Substitutions in a nanobody against bacterial Immunity protein 53

Target, Immunity protein 53: MKNFQWLENWYESHHDGDWEHTYGIRIETIDNPGWKIEIDIAETKFENLEQIFCLIENNENDWHGIEIKNKKYTAVGDIKKLDFLIGKFRNIISTFSKKIIVAFEE

Starting nanobody (VHH), numbered sequentially along the chain: EVQLVESGGGQVETGGSLRLSCQASGSLDILDRMAWFRQRPGKEREFVATIQIYNGKATYGSSVKGRFTISRDNAKSTVYLQMNSLKPEDTAVYYCYAINPDVKSWGQGTQVTVSS

The predicted pose of the binder on its target:
Amino acid sequence: MKNFQWLENWYESHHDGDWEHTYGIRIETIDNPGWKIEIDIAETKFENLEQIFCLIENNENDWHGIEIKNKKYTAVGDIKKLDFLIGKFRNIISTFSKKIIVAFEE
Amino acid sequence: EVQLVESGGGQVETGGSLRLSCQASGSLDILDRMAWFRQRPGKEREFVATIQIYNGKATYGSSVKGRFTISRDNAKSTVYLQMNSLKPEDTAVYYCYAINPDVKSWGQGTQVTVSS
């Protein structure tokens, strides 16, 4: 499944006629140049995830940063990173979901 | 892959009550949301109620709000639809639905018939 389709499915999994009036997904360009993506995780099973902002910068054309704070995934990256930043969110969600599955197998 | 099995459908008179059940083949905690939809004869499938698995928050279609209640029992891997004050227009096949970003599953449906 492509990362963009996965993100559509993530939104479908959480909108219920109420949640989407307060929360959602924001994708915008930034003057660095690059991308910024914000994904609300409030009132989901992921809402207590936290990650300190971590910048990885290989050069001026290859960089990204991600954090999870205040019930929100926030990620930034260079002009080639939009799909990559969605993929980082997908991996975080998938990793946490595996921990939930293991806990229930006992 | 999650399998869903509905039960509790049947015939009831106007003003009566029924309780539908939907049992999932695994833990509900792997799901984000479950829902009930219904399909009246000759009509498209329509939203009835949904519940967020994490916090139990429920939302309802306007035609059933105040009369129907969705709930869950995580220990039994089951979601319920309590239907009160039933009307002939509630006659439909009721379908259970479950979703997370990797899984979308429908039950086979259970018939509810409300007689005058």

All structures, and all judgments of whether binding rises, falls or holds, are computed rather than measured.

Q: With the starting nanobody as the reference, what does D32Y + Y54L do?

A: It is predicted to weaken binding greatly, so the reference stays. In CDR1, Y32 reaches the target's W10 and F46 but gives up the salt bridge D32 makes with target K45. In CDR2, L54 still rests against target T44 and K45 but lacks the tyrosine's hydrogen bond to E47. Added nonpolar contact seems a poor trade for these polar links.

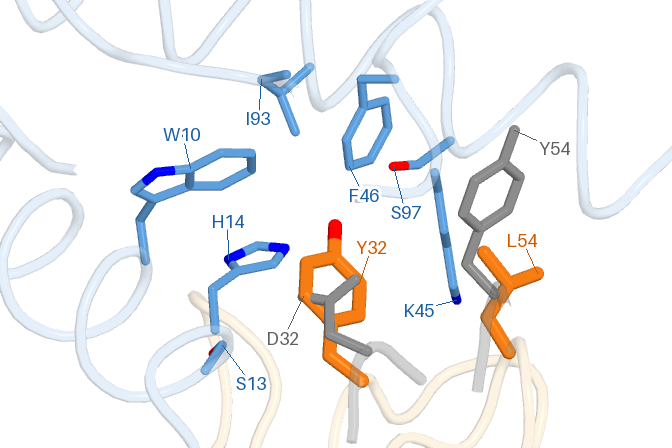
D32Y + Y54L near target W10, K45 and F46, with old side chains gray, new ones orange and target residues blue. Each close-up shows one of several predicted models, with close polar atoms joined by dashes; the text follows the consensus of the predictions, so the two can differ.

Q: How does Y54T + P101F fare?

A: It underperforms severely in silico and is dropped. In the reference, binder Y54 lies along target T44, K45 and E47, while P101 in CDR3 fits against target W6, N9 and W10. The new design cannot be placed reliably on the target, so its contacts offer no explanation.

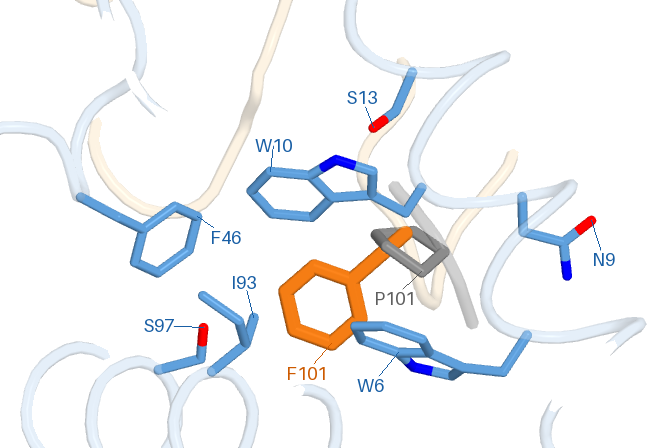
P101F beside target W6, N9 and W10.

Q: What follows from S27L + D102F?

A: The pair is predicted to be tolerated, with no clear gain, and the reference is unchanged. L27 in CDR1 meets target F104 just as serine does. In CDR3, D102 only grazes the target, whereas F102 lies against its W6, I93 and S94. Binder P101 meanwhile trades packing against target N9 for S13. The extra hydrophobic contact brings no evident net benefit.

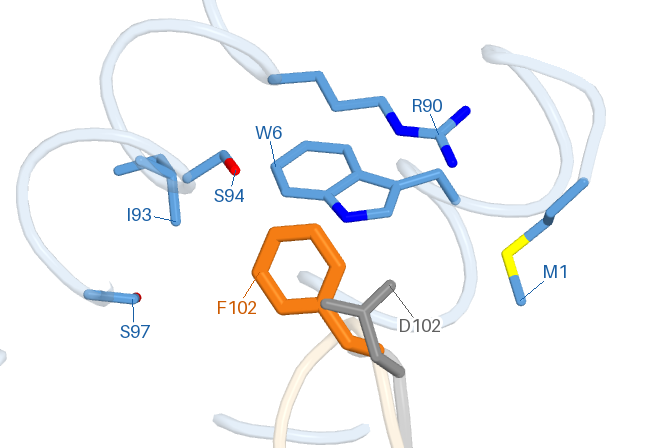
D102F among target W6, R90, I93 and S94.

Q: What is the effect of K57G + Y97N?

A: This design is far less likely to bind, by the model, and is set aside. K57 in CDR2 forms salt bridges with the target's acidic D16, D18 and E43, which glycine cannot replace. In CDR3, the shorter N97 loses the hydrogen bond from Y97 to target E12. Binder R33 and Q52 also lose hydrogen bonds, suggesting a wider loosening of the polar network.

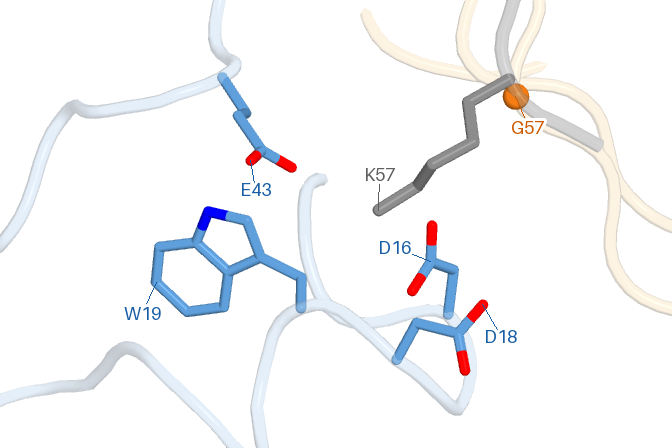
K57G facing target D16, D18 and E43.

Q: How does I30D + I99Q compare with the reference?

A: It is predicted to be harmful and is not kept. D30 in CDR1 puts a charge against the target's hydrophobic I101 and loses the backbone hydrogen bond to target K45. Q99 in CDR3 keeps the isoleucine's contact with target S13 but not E12, which also loses its hydrogen bonds to binder R33 and Y97. Either substitution could be responsible.

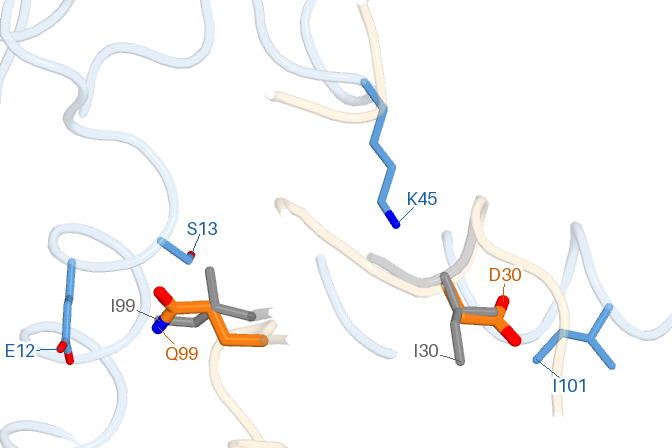
I30D + I99Q with target E12, S13, K45 and I101.

Q: What happens with Y54T + T59L?

A: The pair is predicted to be very damaging and is discarded. No dependable complex emerges, so only the old contacts offer clues. Threonine is probably too short to reach target E47 as binder Y54 does. Leucine lacks the hydroxyl with which T59, also in CDR2, bonds to the backbone of target D16.

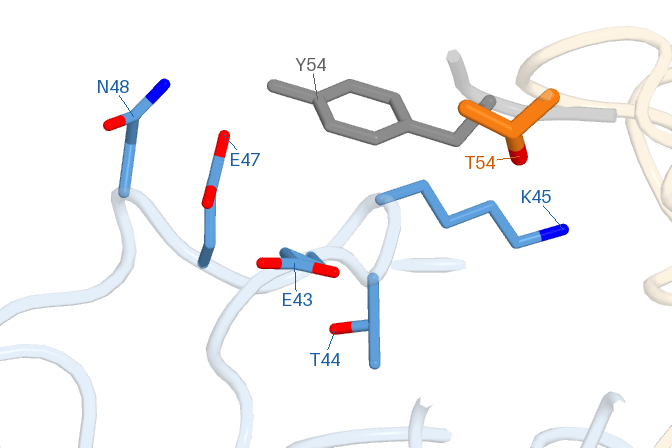
Y54T next to target T44, K45 and E47.

Q: Where does L31Y + Y54K lead?

A: Predicted binding weakens sharply, and the reference stands. Position 31 in CDR1 only brushes target K45 with either side chain. Binder K54 loses the hydrogen bond to target E47 and places a positive charge beside target K45. The hydrogen bond from binder Q52 to target H14 also goes, as does the bridge from binder K57 to target E43. The losses cluster in CDR2, hinting at the missing tyrosine.

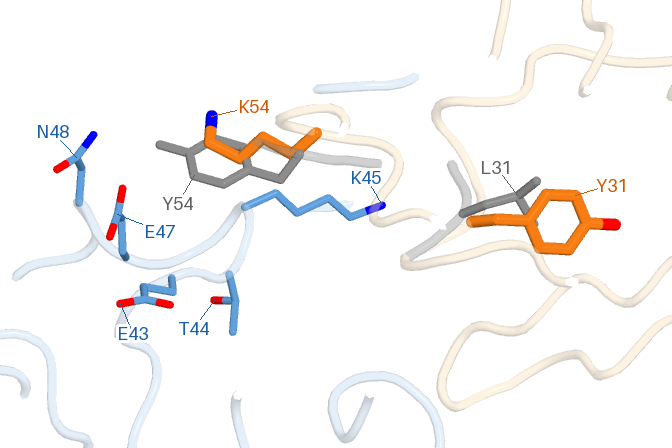
L31Y + Y54K near target E43, K45 and E47.

Q: What comes of R33F + T50S?

A: By the model it is much less likely to bind, and it is not retained. R33 in CDR1 hydrogen-bonds to the backbone of target E12 and H15, something a phenyl ring cannot do. In CDR2, T50 rests against target D16, and serine offers one methyl group less. The modelled placement is too uncertain to show new contacts, so losing the arginine's bonds is only a plausible cause.

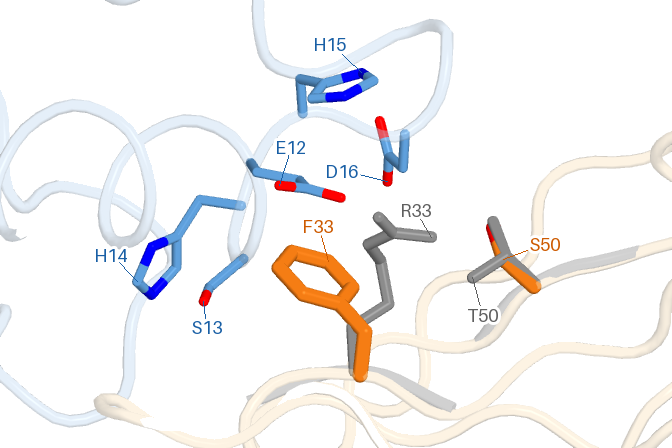
R33F + T50S laid onto the reference's pose, near target E12, H15 and D16.

Q: What does D29E + L31I do?

A: It is predicted to be advantageous and becomes the reference. E29 in CDR1 keeps the backbone hydrogen bond to target K45 and, being a methylene longer than aspartate, also reaches target F104. Binder I31 remains at the fringe of the interface. Binder Q52 and Y54 gain packing against target H14 and E43, respectively. The glutamate's reach is a plausible cause, though it is not tested alone.

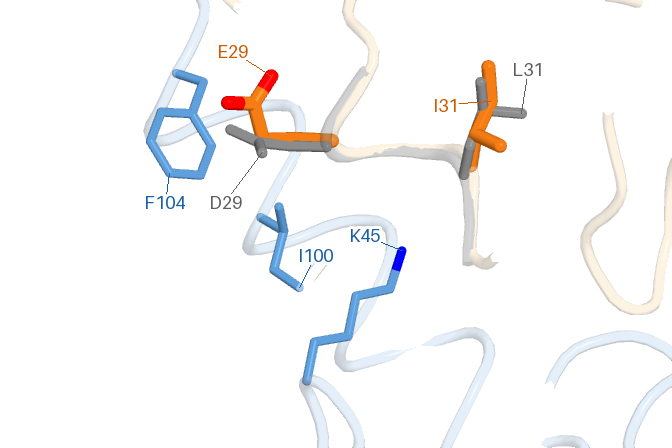
D29E + L31I near target K45, I100 and F104.

Q: How does R33F + P101L fare against this reference?

A: It is predicted to be severely damaging and is left behind. Phenylalanine again removes the side chain that bonds to the target's backbone at E12 and H15. Leucine replaces the compact, rigid proline that sits against target W6, N9 and W10, and may alter the shape of CDR3. With no trustworthy model of the complex, the contacts cannot settle the cause.

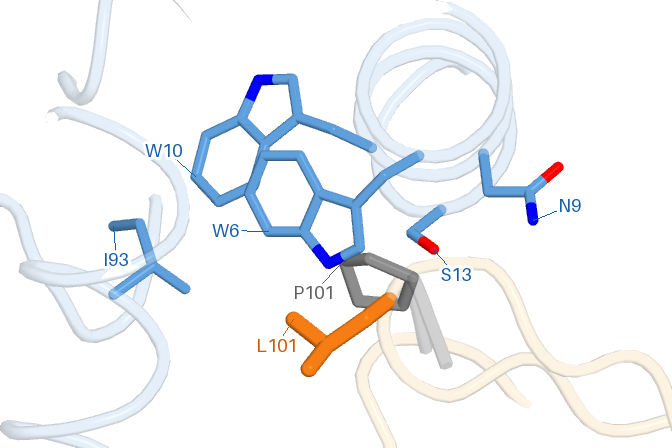
P101L laid onto the reference's pose, beside target W6, N9 and W10.

Q: What is the result of I31F + Q52R?

A: The design is predicted to strengthen binding, and both substitutions enter the reference. Binder F31 hardly meets target K45, like the isoleucine before it. In CDR2, R52 keeps the bond to the backbone of target H14 and turns the glutamine's hydrogen bond with D16 into a salt bridge. It also reaches target W19 and the backbone of E43. Binder D32 and R33 gain hydrogen bonds, although K57 gives up its bridges to target D16 and E43, and binder Y97 its bond to target E12. A long, positive side chain seems well matched to this acidic patch, but a contribution from F31 cannot be excluded.

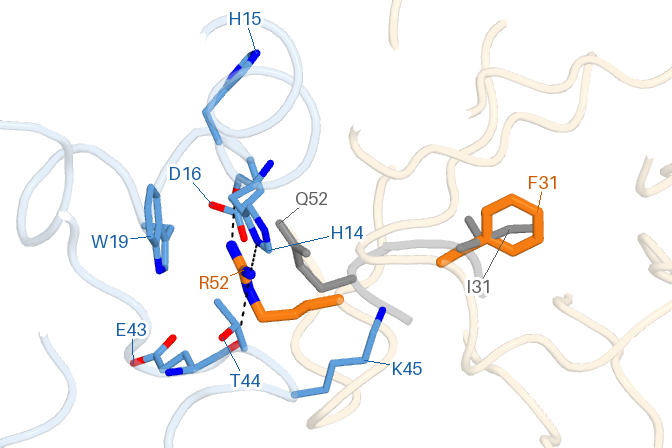
I31F + Q52R with target H14, D16, W19, E43 and K45.

Q: What happens with T50V + Y54R?

A: It underperforms by a wide margin in silico, and the reference holds. Binder V50 touches target D16 as threonine does. Binder R54 still lies along target E43, T44 and K45, and replaces the tyrosine's packing and hydrogen bond at E47 with a salt bridge. Elsewhere, binder R33 leaves the backbone of target E12 and S13 for H14 and D16. The contacts do not clearly explain so large a drop, though charge pairing may be no substitute for the tyrosine's ring.

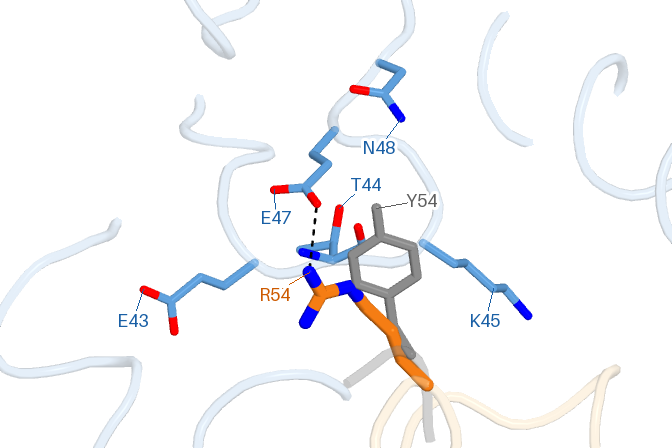
Y54R alongside target E43, T44, K45 and E47.

Q: Where does S27R + K57Y lead?

A: This pair is predicted to be helpful and makes the new reference. R27 in CDR1 maintains the contact with target F104. In CDR2, Y57 stays against target D18, with a hydrogen bond in place of the lysine's salt bridge. Binder R52 gains a bridge to target E43 and binder T59 meets target D18, while target H14 loses bonds to binder D32 and R52. With R52 supplying positive charge to the acidic patch, position 57 may no longer need its own. Neither substitution is tested separately.

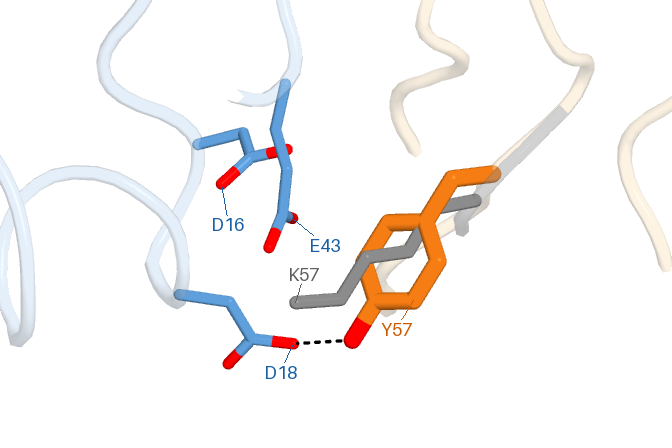
K57Y facing target D16, D18 and E43.

Q: What follows from P101Q + D102K?

A: Binding is predicted to weaken, so neither is kept. In CDR3, Q101 still meets target W6 and W10 and adds F46, but loses the proline's packing and backbone hydrogen bond at target N9. Binder D102 bonds to target W6 in this reference, whereas K102 finds no lasting partner. Both losses could loosen the loop's hold on the target helix.

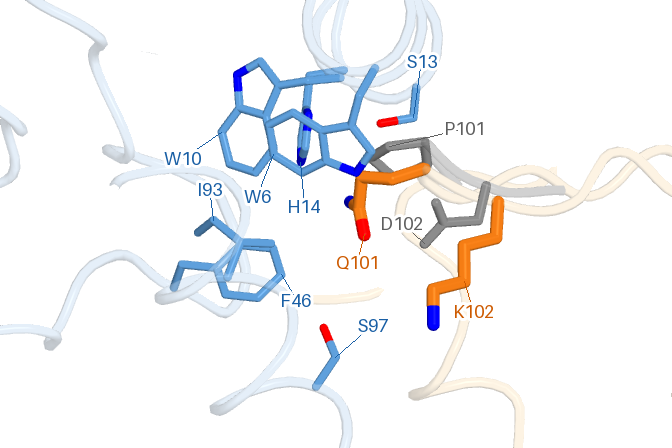
P101Q + D102K near target W6, W10 and F46.

Q: How does R33N + P101D compare with the reference?

A: It is less likely to bind, by the model, and is dropped. Binder R33 bonds to the backbone of target E12, S13 and H15, but the shorter N33 reaches only S13. Binder D101 gains a hydrogen bond to target W6, yet loses N9 and sets a charge against the target's two tryptophans. Reduced reach and the cost of shielding an acid from water are both possible causes.

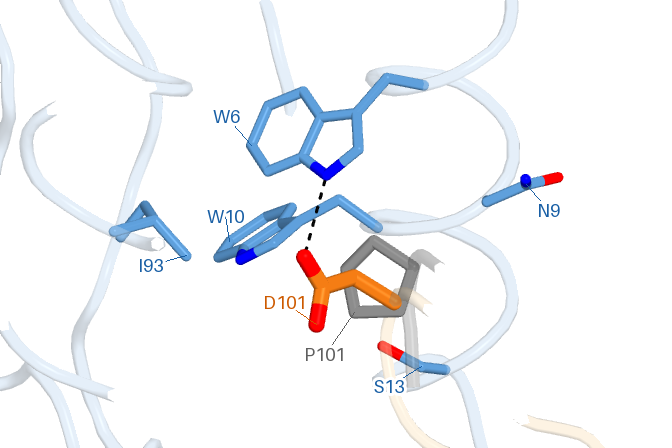
P101D beside target W6, N9 and W10.

Q: What is the effect of E29D + R52Q?

A: Restoring these two starting residues is predicted to be very harmful, and the reference keeps E29 and R52. Binder D29 retains the backbone bond to target K45 but falls short of F104. Binder Q52 only skims the target, losing the arginine's salt bridges to D16 and E43 and its contact with W19. With tyrosine now at binder position 57, neither position offers the acidic patch a positive charge, which may explain the size of the loss.

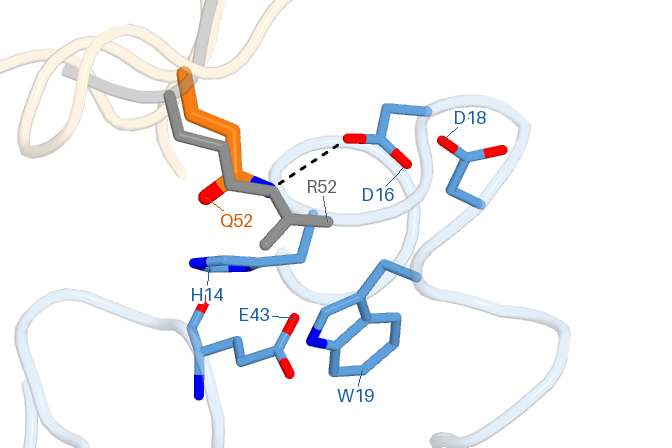
R52Q among target D16, W19 and E43.

Q: What does R27Y + I30L do?

A: It is predicted to be harmless but no real improvement, so the reference stays. In CDR1, Y27 lies against target F104 as arginine does. Binder L30 keeps the isoleucine's contact with target I101 and adds a backbone hydrogen bond to K45. Binder D32 and N55 also gain hydrogen bonds, with no evident net benefit. Preserved packing against this target helix may be why little changes.

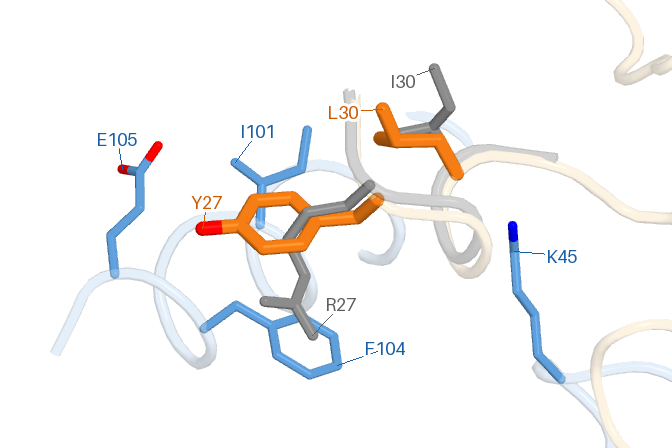
R27Y + I30L next to target K45, I101 and F104.

Q: What comes of T59D + N100G?

A: The design underperforms heavily in silico and is not adopted. In CDR2, T59 bonds to the backbone of target D16 and rests against D18. Binder D59 loses both contacts, perhaps repelled by those acids, and binder T50 and Y57 lose interactions with the same loop. Position 100 in CDR3 scarcely meets target S13 before or after, though glycine could make CDR3 more flexible.

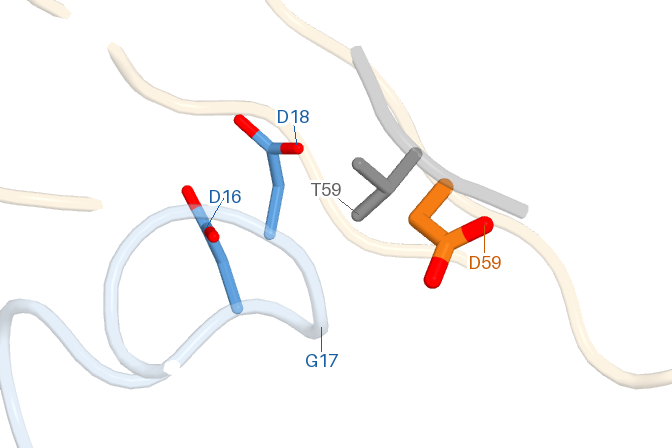
T59D beside target D16, G17 and D18.

The best design overall carries S27R + D29E + L31F + Q52R + K57Y. It far outperforms the starting nanobody in silico, and its interface is predicted with confidence.

Its sequence: EVQLVESGGGQVETGGSLRLSCQASGRLEIFDRMAWFRQRPGKEREFVATIRIYNGYATYGSSVKGRFTISRDNAKSTVYLQMNSLKPEDTAVYYCYAINPDVKSWGQGTQVTVSS

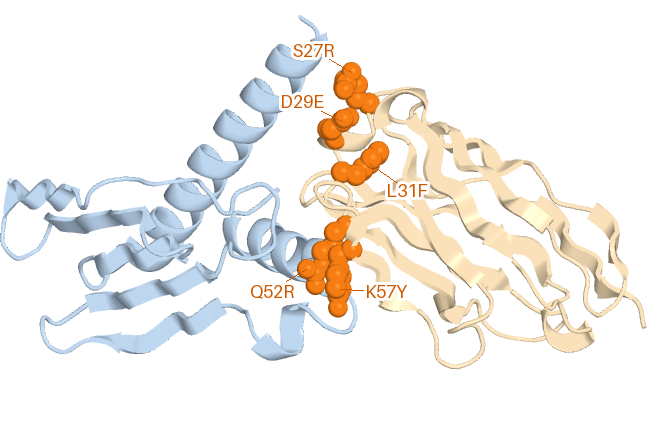
The whole final complex, with the target pale blue, the binder pale orange and the side chains that differ from the start as orange spheres.

The predictions favor a binder whose CDR2 meets the target's acidic D16, D18 and E43 with positive charge and hydrogen bond donors: arginine at 52, threonine at 59 and, once R52 is present, tyrosine at 57. They also favor tyrosine at binder position 54, along the target loop from E43 to E47. Against the target stretch from W6 to H15, they favor a long backbone-bonding arginine at binder position 33 and a compact proline at 101. Every design replacing R33, Y54 or P101 underperforms, although each carries a second substitution.

Elsewhere in CDR1, the favored pattern is aspartate at 32 to pair with target K45, an aliphatic residue at 30 against target I101, and glutamate at 29 to reach target F104. Binder positions 27 and 31 appear permissive. The predictions argue against adding an acid beside the target's acidic loop, placing one against its I101 or its W6 and W10, and trading established polar links for hydrophobic bulk.